Client: The target is a DNA binding HTH domain-containing protein from Acidobacteriota bacterium, possibly just one domain of it.

Target sequence: MPKSSKKKAPASRASGPARKIVPLATMEKQAIANALKVVNDDKLKAARLLGIGKTTLYRKLKEYGW

Starting antibody Fv, numbered sequentially along its heavy (H:) and light (L:) chains: VH: QVQLQESGPGLVKPSETLSLTCTVSGGSISRTVYRWGWIRQPPGKGLEWIGSIGYSGTTNYNPSLKSRVTISVDTSKNQFSLKMNSMTAADTAVYYCARANIWFDDDSPNSYSYYLDYWGQGTLVTVSS VL: QSALTQPPSVSGAPGQRVAISCTGSSAYIGADNDVHWYQQLPRTAPKLLIYGNSNRAGGVPDRFSGSQSGTSASLVITGLQPEDEADYFCQSSLSNTDILVFGTGTKVTVL

Co-folded model of the target and the binder:
């Protein structure tokens, strides 16, 4: 299945496979954003709940431009 | 409730540098996930995004303006700023600051986007001798 | 100029329905490029109206609705009221970037 979301408008959820293929990096970005929202930007708590190191979280924040 | 307020000179001479500051109140510029942006609107015309900055200091600029724009953040004053070099009459506009929030689209893979959920009231900058 | 095109103006009498289109190439608007809408009342700053194609911002009446299909998005105002007279802008991002682009703007006039 094509992974590119940047081709001509992707096929809608008409017939065919119903599953969405989402890059792992996008799922990770959303999870990190949601965690920070839930914990009111407490980075240590967010990292703990996400199961990642504090250094990893700060690296991701810089990568995302946050 | 977050509020944003632009400040700076209303008159700039041709070839000089515009310097504007946006003061954020009712919230912290140190919050992650958000970005802090500048938008301008020439009188009677449409909106043009200039660029944005995150708390991390990472900037993103409109490619057509990038060579003369610098956006910076001062967390101790809860402010972010715009500098735009080499001003001309074509740069006369109302300048707005705004907060950018991220939207994740559950129905579209790979999709997220930023929208501007809070805006300042704007400040007119006129470029004239 | 802008990568997103809107009609320059639309008009309607009070109580009527008006629709504002926002169109562009697939690099700016498509299945992976959500569209946001802003209302700008005369002599005021823009205000968020619709985000993520169809979600109303807080305090926005339900007579405002948004949708997106293909390379086109639409803002619909039903039950048009005098206070709806304003400029309306769509906004998206250039695909695979965090570069924001605005539509050309539409003036809504209430007759």
């Amino acid at each position: 299945m094509p992974k590119s979301s940047k081709k001509k408008a992707p096929a809608s959820r008409a017939s065919g496979p119903a599953r969405k293929i989402v890059p792992l990096a996008t799922m990770e970005k959303q999870a990190i954003a949601n965690a920070l929202k839930v914990v009111n930007d407490d980075k240590l708590k967010a990292a703990r709940l996400l199961g990642i190191g504090k250094t990893t979280l700060y690296r991701k924040l810089k990568e995302y431009g946050w | 409730q977050v509020q944003l307020q632009e400040s700076g000179p209303g008159l700039v001479k041709p070839s000089e540098t515009l310097s504007l500051t946006c003061t954020v109140s009712g919230g912290s510029i140190s919050r992650t996930v958000y970005r802090w942006g500048w938008i301008r609107q020439p009188p009677g015309k449409g909106l043009e995004w200039i660029g944005s900055i995150g708390y991390s200091g990472t900037t993103n600029y409109n490619p057509s303006l990038k060579s003369r724009v610098t956006i910076s953040v001062d967390t101790s004053k809860n402010q972010f700023s715009l500098k735009m070099n080499s001003m001309t009459a074509a740069d006369t506009a109302v300048y707005y600051c705004a907060r950018a929030n991220i939207w994740f689209d559950d129905d579209s893979p790979n999709s997220y986007s930023y929208y501007l959920d809070y805006w300042g009231q704007g400040t007119l900058v006129t470029v004239s001798s | 100029q802008s990568a997103l095109t809107q009609p320059p103006s639309v008009s309607g009498a009070p109580g009527q329905r008006v629709a504002i289109s926002c169109t562009g190439s697939s690099a700016y608007i498509g299945a992976d490029n959500d569209v946001h809408w802003y209302q700008q009342l005369p002599r005021t700053a823009p205000k968020l109206l619709i985000y993520g194609n169809s979600n109303r911002a807080g305090g926005v009446p339900d007579r405002f609705s948004g949708s997106q299909s293909g390379t086109s998005a639409s803002l619909v105002i039903t039950g048009l009221q005098p206070e709806d007279e304003a400029d309306y802008f769509c906004q998206s991002s250039l695909s695979n970037t965090d570069i924001l682009v605005f539509g050309t703007g539409t003036k809504v006039t209430v007759l």

Consultant: Every structure and binding effect here is a model's prediction, not an experimental finding.

Client: In the first trial, what is the expected effect of H:D107S on binding?

Consultant: Essentially none is expected, so the starting design remains the running best. In CDR-H3, the backbone of H:D107 hydrogen-bonds to target K20. With serine, the pose shifts and only a glancing contact remains, which suggests that this bond is dispensable.

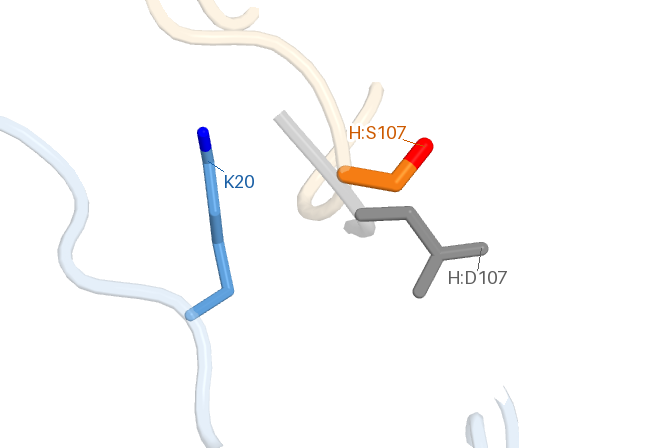
H:D107S near target K20, with the old binder overlaid on the new pose, the old side chain gray, the new one orange and target residues blue. Dashes in these pictures mark polar contacts in a single prediction; a bond that most other predictions lack is treated as absent in the text.

Client: Is the effect of H:Y114L on affinity positive, negative or null?

Consultant: Strongly negative, by prediction. H:Y114 in CDR-H3 hydrogen-bonds to W66, the target's last residue. Leucine has neither the hydroxyl nor the ring, and no reliable pose emerges. The tyrosine probably helps anchor that end of the target.

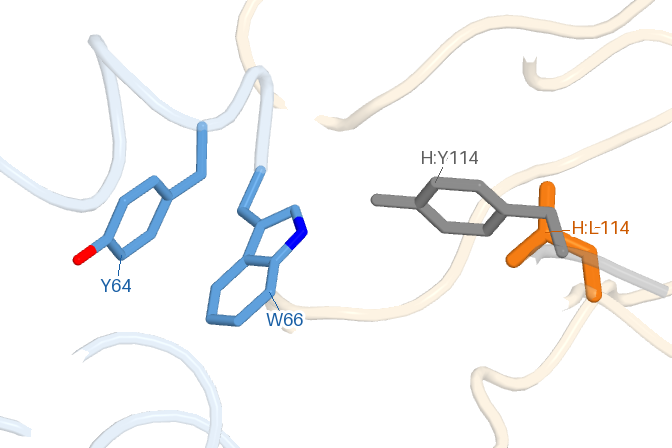
H:Y114L with target Y64 and W66.

Client: Does H:Y55S with H:Y112P give the target a stronger partner than the running best?

Consultant: Yes, a stronger one is predicted, and the pair becomes the running best. Position H:55 in CDR-H2 only brushes target W66 with either side chain. In CDR-H3, H:Y112 hydrogen-bonds to and rests against target K29, whereas proline just grazes T26. The pose moves, and H:S56 loses its backbone-to-backbone bond with target W66. These contacts don't explain the gain. Proline may stiffen the loop, but neither edit can be credited alone.

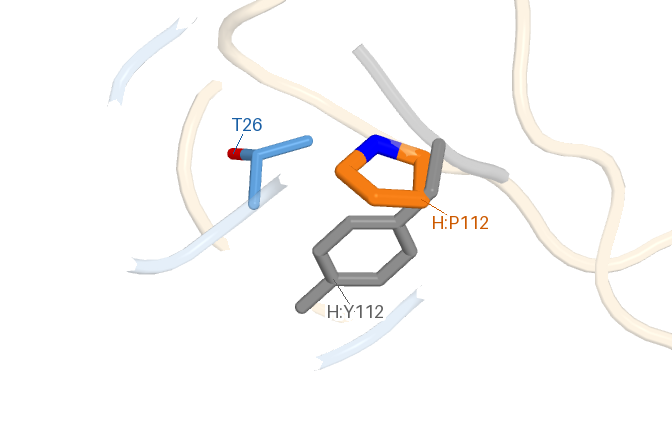
H:Y112P near target T26, with the old binder overlaid on the new pose.

Client: What should H:R35S do to binding?

Consultant: It is expected to diminish binding. H:R35 in CDR-H1 lies against target G65 and hydrogen-bonds to its backbone, while serine makes no lasting contact. Neighboring bonds rearrange, with H:S55 gaining one to the target's W66 backbone and H:V33 losing one to that residue. A small side chain probably leaves this space underfilled.

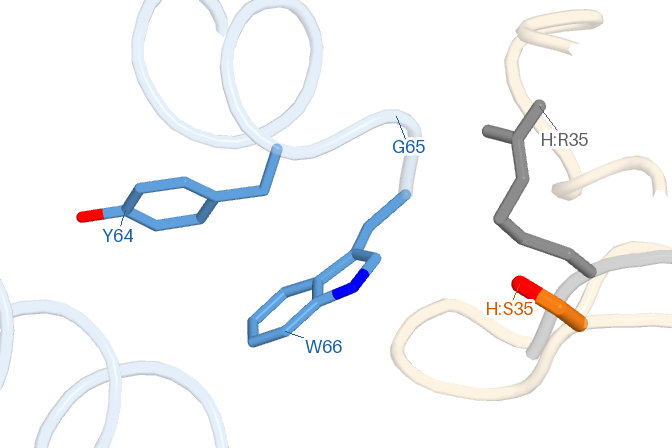
H:R35S with target Y64, G65 and W66.

Client: Is H:R35Y together with H:F104L positive, negative or null for affinity?

Consultant: The predicted effect is negative. Tyrosine at H:35 bonds to the backbone of target Y64 instead of G65. In CDR-H3, H:F104 lies across the target's helical K29, Q30 and A33. Leucine trades K29 for N34 and makes a backbone hydrogen bond to target S5 as the pose shifts. This trial cannot separate the two edits.

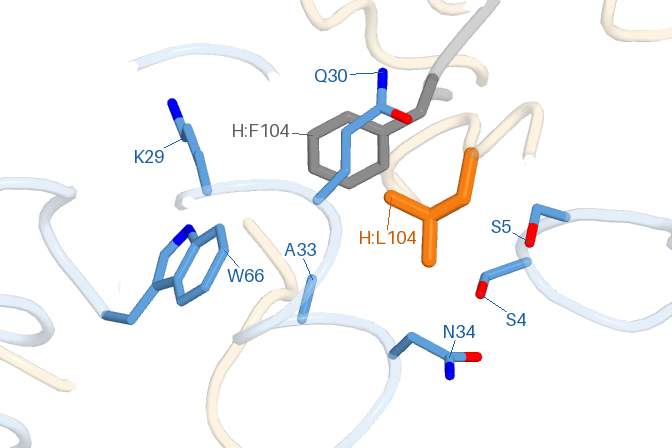
H:F104L with target residues including K29, Q30, A33 and N34.

Client: Would H:T58F plus H:D105S make a stronger partner?

Consultant: No, a weaker one is predicted. Threonine and phenylalanine at H:58 in CDR-H2 both sit against target G65, and H:105 in CDR-H3 has no stable contact either way. The binder resettles, gaining a bond from H:N101 to target K37 but losing H:T32's packing on target L61 and H:D107's bond to K20. Which edit is responsible is unclear.

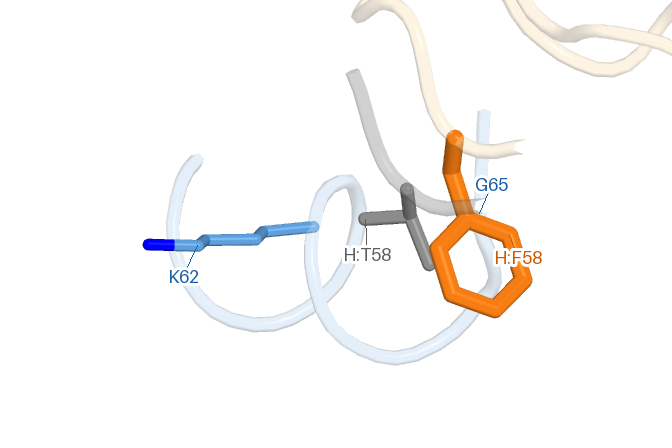
H:T58F with target K62 and G65.

Client: What is expected of H:F104L alone?

Consultant: It is expected to diminish binding. Leucine again reaches target Q30, A33 and N34 but leaves K29. The pose slides, adding contacts with target K37 while giving up others with L61, W66 and K20. A broad, flat ring probably covers alanine and the nonpolar stems of lysine and glutamine better than branched leucine does.

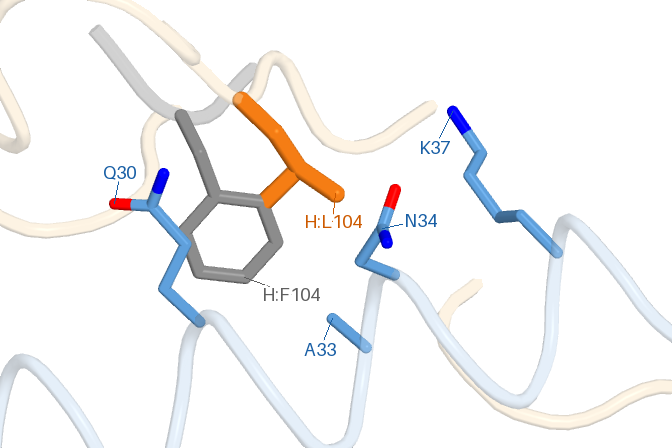
H:F104L near target Q30, A33, N34 and K37, with the old binder overlaid on the new pose.

Client: Which way does H:N101V move affinity, if at all?

Consultant: Downward, in the prediction. H:N101 in CDR-H3 only skims target M1 and P2, and valine holds no contact as the pose shifts. That small loss explains little. Asparagine does bond to target K37 in some other variants, an option valine's side chain lacks.

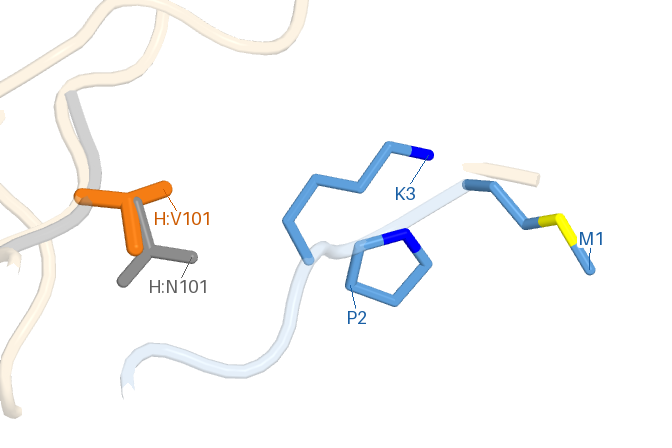
H:N101V with target M1, P2 and K3.

Client: Does the target get a stronger partner with H:V33D?

Consultant: No, a far weaker one is predicted. H:V33 in CDR-H1 nestles against target A33, L36 and W66, and its backbone bonds to W66. With aspartate, the complex has no dependable pose. The likely reason is the cost of burying a charge in a hydrophobic patch.

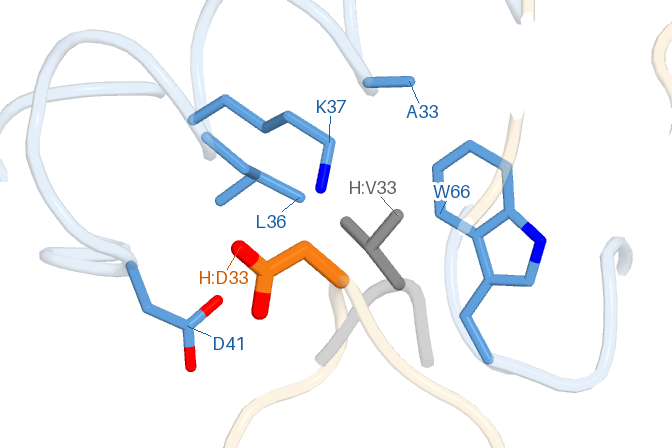
H:V33D with target A33, L36, K37, D41 and W66.

Client: What is the expected effect of H:R35Y by itself?

Consultant: It is expected to enhance binding and joins the running best. Like arginine, tyrosine hydrogen-bonds to the target's G65 backbone. The pose adjusts: H:T32 moves from target L61 to W66, H:S56 switches its bond from W66 to G65, and H:V33 loses its bond to W66. A rigid, neutral ring may fit here better than flexible, charged arginine. This also points to H:F104L as the liability in their earlier pairing.

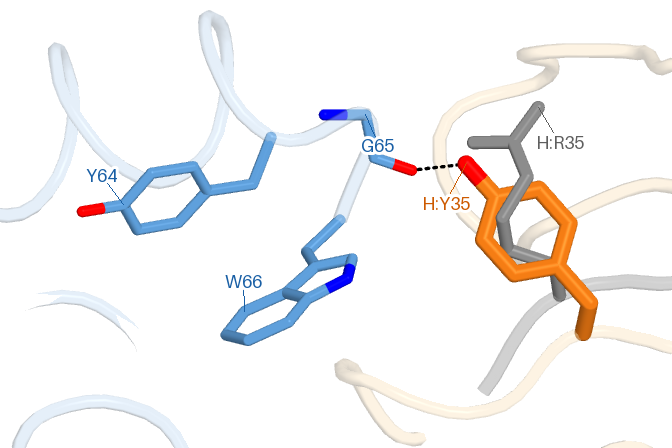
H:R35Y with target Y64, G65 and W66.

Client: Is H:Y34L with H:F104R positive, negative or null?

Consultant: The prediction is strongly negative, with no credible pose. Before the edits, H:Y34 in CDR-H1 lightly touches target K37, and H:F104 covers K29, Q30 and A33. Arginine would bring positive charge close to the target's K29, and leucine removes a ring that may support CDR-H1. Either or both could be responsible.

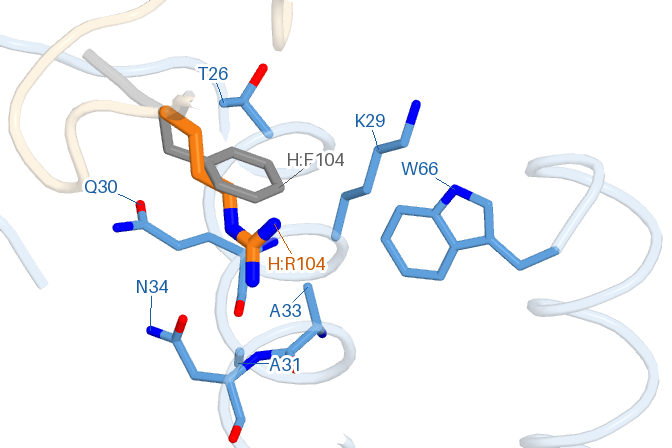
H:F104R near target K29, Q30, A33 and their neighbors, with the variant overlaid on the earlier design's pose.

Client: Does H:S56Y make a stronger partner than the running best?

Consultant: No, it is modelled as weaker. H:S56 in CDR-H2 hydrogen-bonds to the target's G65 backbone. Tyrosine exchanges that for packing against target L61, K62 and W66, and other contacts form, although H:P112 loses its packing on T26. The added surface apparently does not repay those losses, so a small polar residue seems better suited.

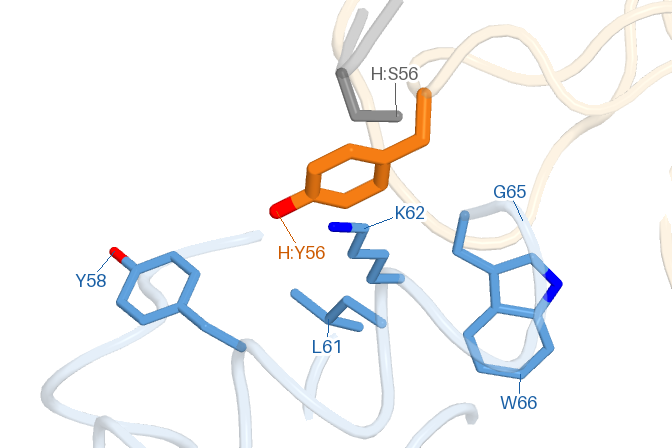
H:S56Y with target Y58, L61, K62, G65 and W66.

Client: What should we expect from H:Y35F?

Consultant: It is expected to enhance binding, and it is carried forward in the running best. Removing the hydroxyl ends the bond to the target's G65 backbone, leaving only light contact with Y64, G65 and W66. The contacts alone don't account for the gain. Taken with serine, arginine and tyrosine, it suggests that a bulky ring matters more here than a hydrogen bond, perhaps because the hydroxyl must shed water to form one.

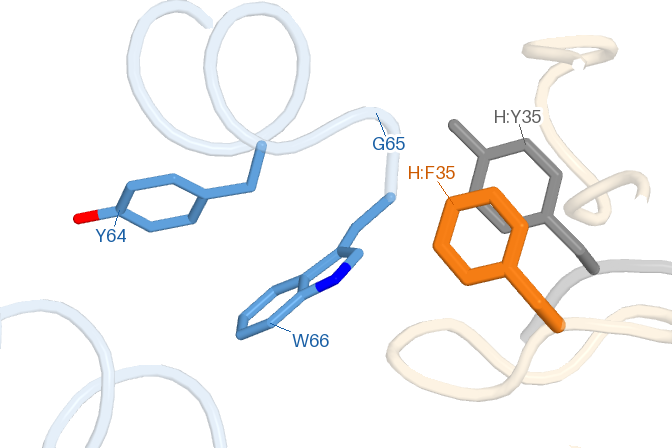
H:Y35F with target Y64, G65 and W66.

Client: Is the effect of H:R31Y with H:F104L positive, negative or null?

Consultant: Strongly negative, as computed. H:R31 in CDR-H1 forms a salt bridge with target D41, while tyrosine only leans on N40 and D41. Leucine at H:104 again leaves target K29, and the shifted pose loses H:T32's packing on D41 and H:P112's on T26. Losing the charge pair plausibly adds to leucine's earlier penalty, but H:R31Y is not isolated here.

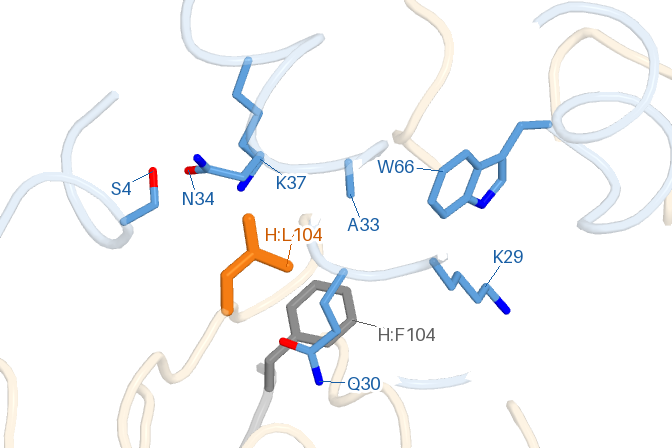
H:F104L with target residues including K29, Q30, A33, N34 and K37.

Client: Do H:S108L and L:R56N together give a stronger partner?

Consultant: No, the predicted partner is much weaker. In CDR-H3, H:108 goes from grazing target I21 and V22 to grazing R19. In CDR-L2, L:56 similarly moves from target S4 to K3. The pose changes, with H:P112 losing its packing on target T26 and H:F35 settling against W66. Such faint contacts at the edited sites explain neither the size of the drop nor which edit causes it.

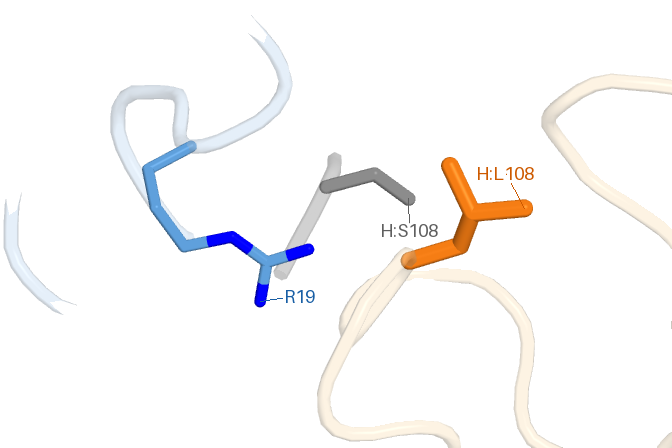
H:S108L with target R19.

Client: What is the expected effect of H:Y34Q?

Consultant: It is expected to diminish binding greatly. Tyrosine makes only marginal contact with target K37, and glutamine makes none that lasts. Yet the pose shifts, breaking H:R31's salt bridge to target D41, H:N101's bond to K37 and H:P112's packing on T26. The ring probably holds the binding loops in place, which would also fit the earlier pair containing H:Y34L.

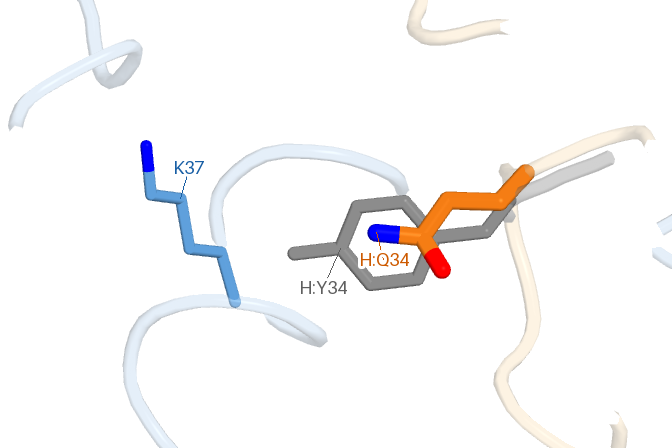
H:Y34Q with target K37.

Client: Is H:D106I positive, negative or null for affinity?

Consultant: It is predicted to be negative. H:D106 in CDR-H3 skims target V22, while isoleucine skims K6 and Q30 in an altered pose. H:V33 and H:F35 gain packing on target L36 and W66 respectively, so the contacts offer no clear cause. Aspartate may simply suit an exposed loop near a lysine-rich target better.

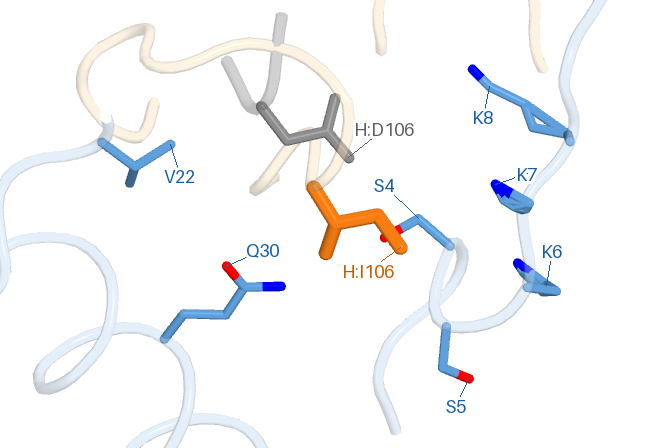
H:D106I with target S4 through K8, V22 and Q30.

Client: Does H:R31E give the target a stronger partner?

Consultant: No, a far weaker one is predicted, and no convincing pose remains. Arginine rests against target D41 and pairs with its negative charge. Glutamate would turn that attraction into repulsion, the likeliest explanation.

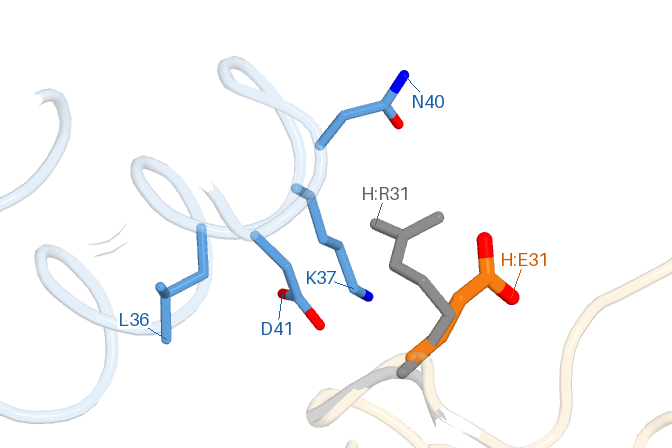
H:R31E near target L36, K37, N40 and D41, with the variant overlaid on the earlier design's pose.

Client: Which design is best overall?

Consultant: The one carrying H:Y55S, H:Y112P and H:R35F, the last reached by way of tyrosine. It is predicted to bind far better than the start, with a confidently modelled interface.

Final sequences: VH: QVQLQESGPGLVKPSETLSLTCTVSGGSISRTVYFWGWIRQPPGKGLEWIGSIGSSGTTNYNPSLKSRVTISVDTSKNQFSLKMNSMTAADTAVYYCARANIWFDDDSPNSPSYYLDYWGQGTLVTVSS VL: QSALTQPPSVSGAPGQRVAISCTGSSAYIGADNDVHWYQQLPRTAPKLLIYGNSNRAGGVPDRFSGSQSGTSASLVITGLQPEDEADYFCQSSLSNTDILVFGTGTKVTVL

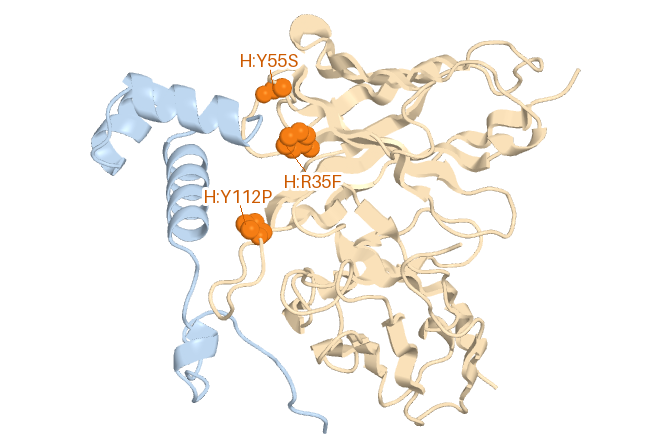
The whole final complex, with the target pale blue, the binder pale orange and side chains that differ from the start as orange spheres.

Client: What does this target want from a binder?

Consultant: The predictions favor an interface carried by the heavy chain. The target's D41 loop calls for a positive partner at H:31, with H:T32 adding hydrogen bonds. Its patch around A33 and W66 suits a hydrophobic valine at H:33, and the helical face of K29, Q30 and A33 prefers phenylalanine at H:104.

At the target's G65 and W66 end, they favor a hydrogen-bonding tyrosine at H:114, a small polar serine at H:56 and an aromatic ring at H:35, with phenylalanine the best of those tried. They also favor keeping H:Y34 as a probable support, H:N101 for its bond to target K37, and H:S55 and H:P112 as a pair.

The changes they disfavor are negative charge at H:31 or H:33, bulk at H:56, isoleucine at H:106 and loss of the rings at H:34, H:35, H:104 or H:114. Extra contacts alone are a poor guide, since several variants gain them and are still predicted to bind more weakly.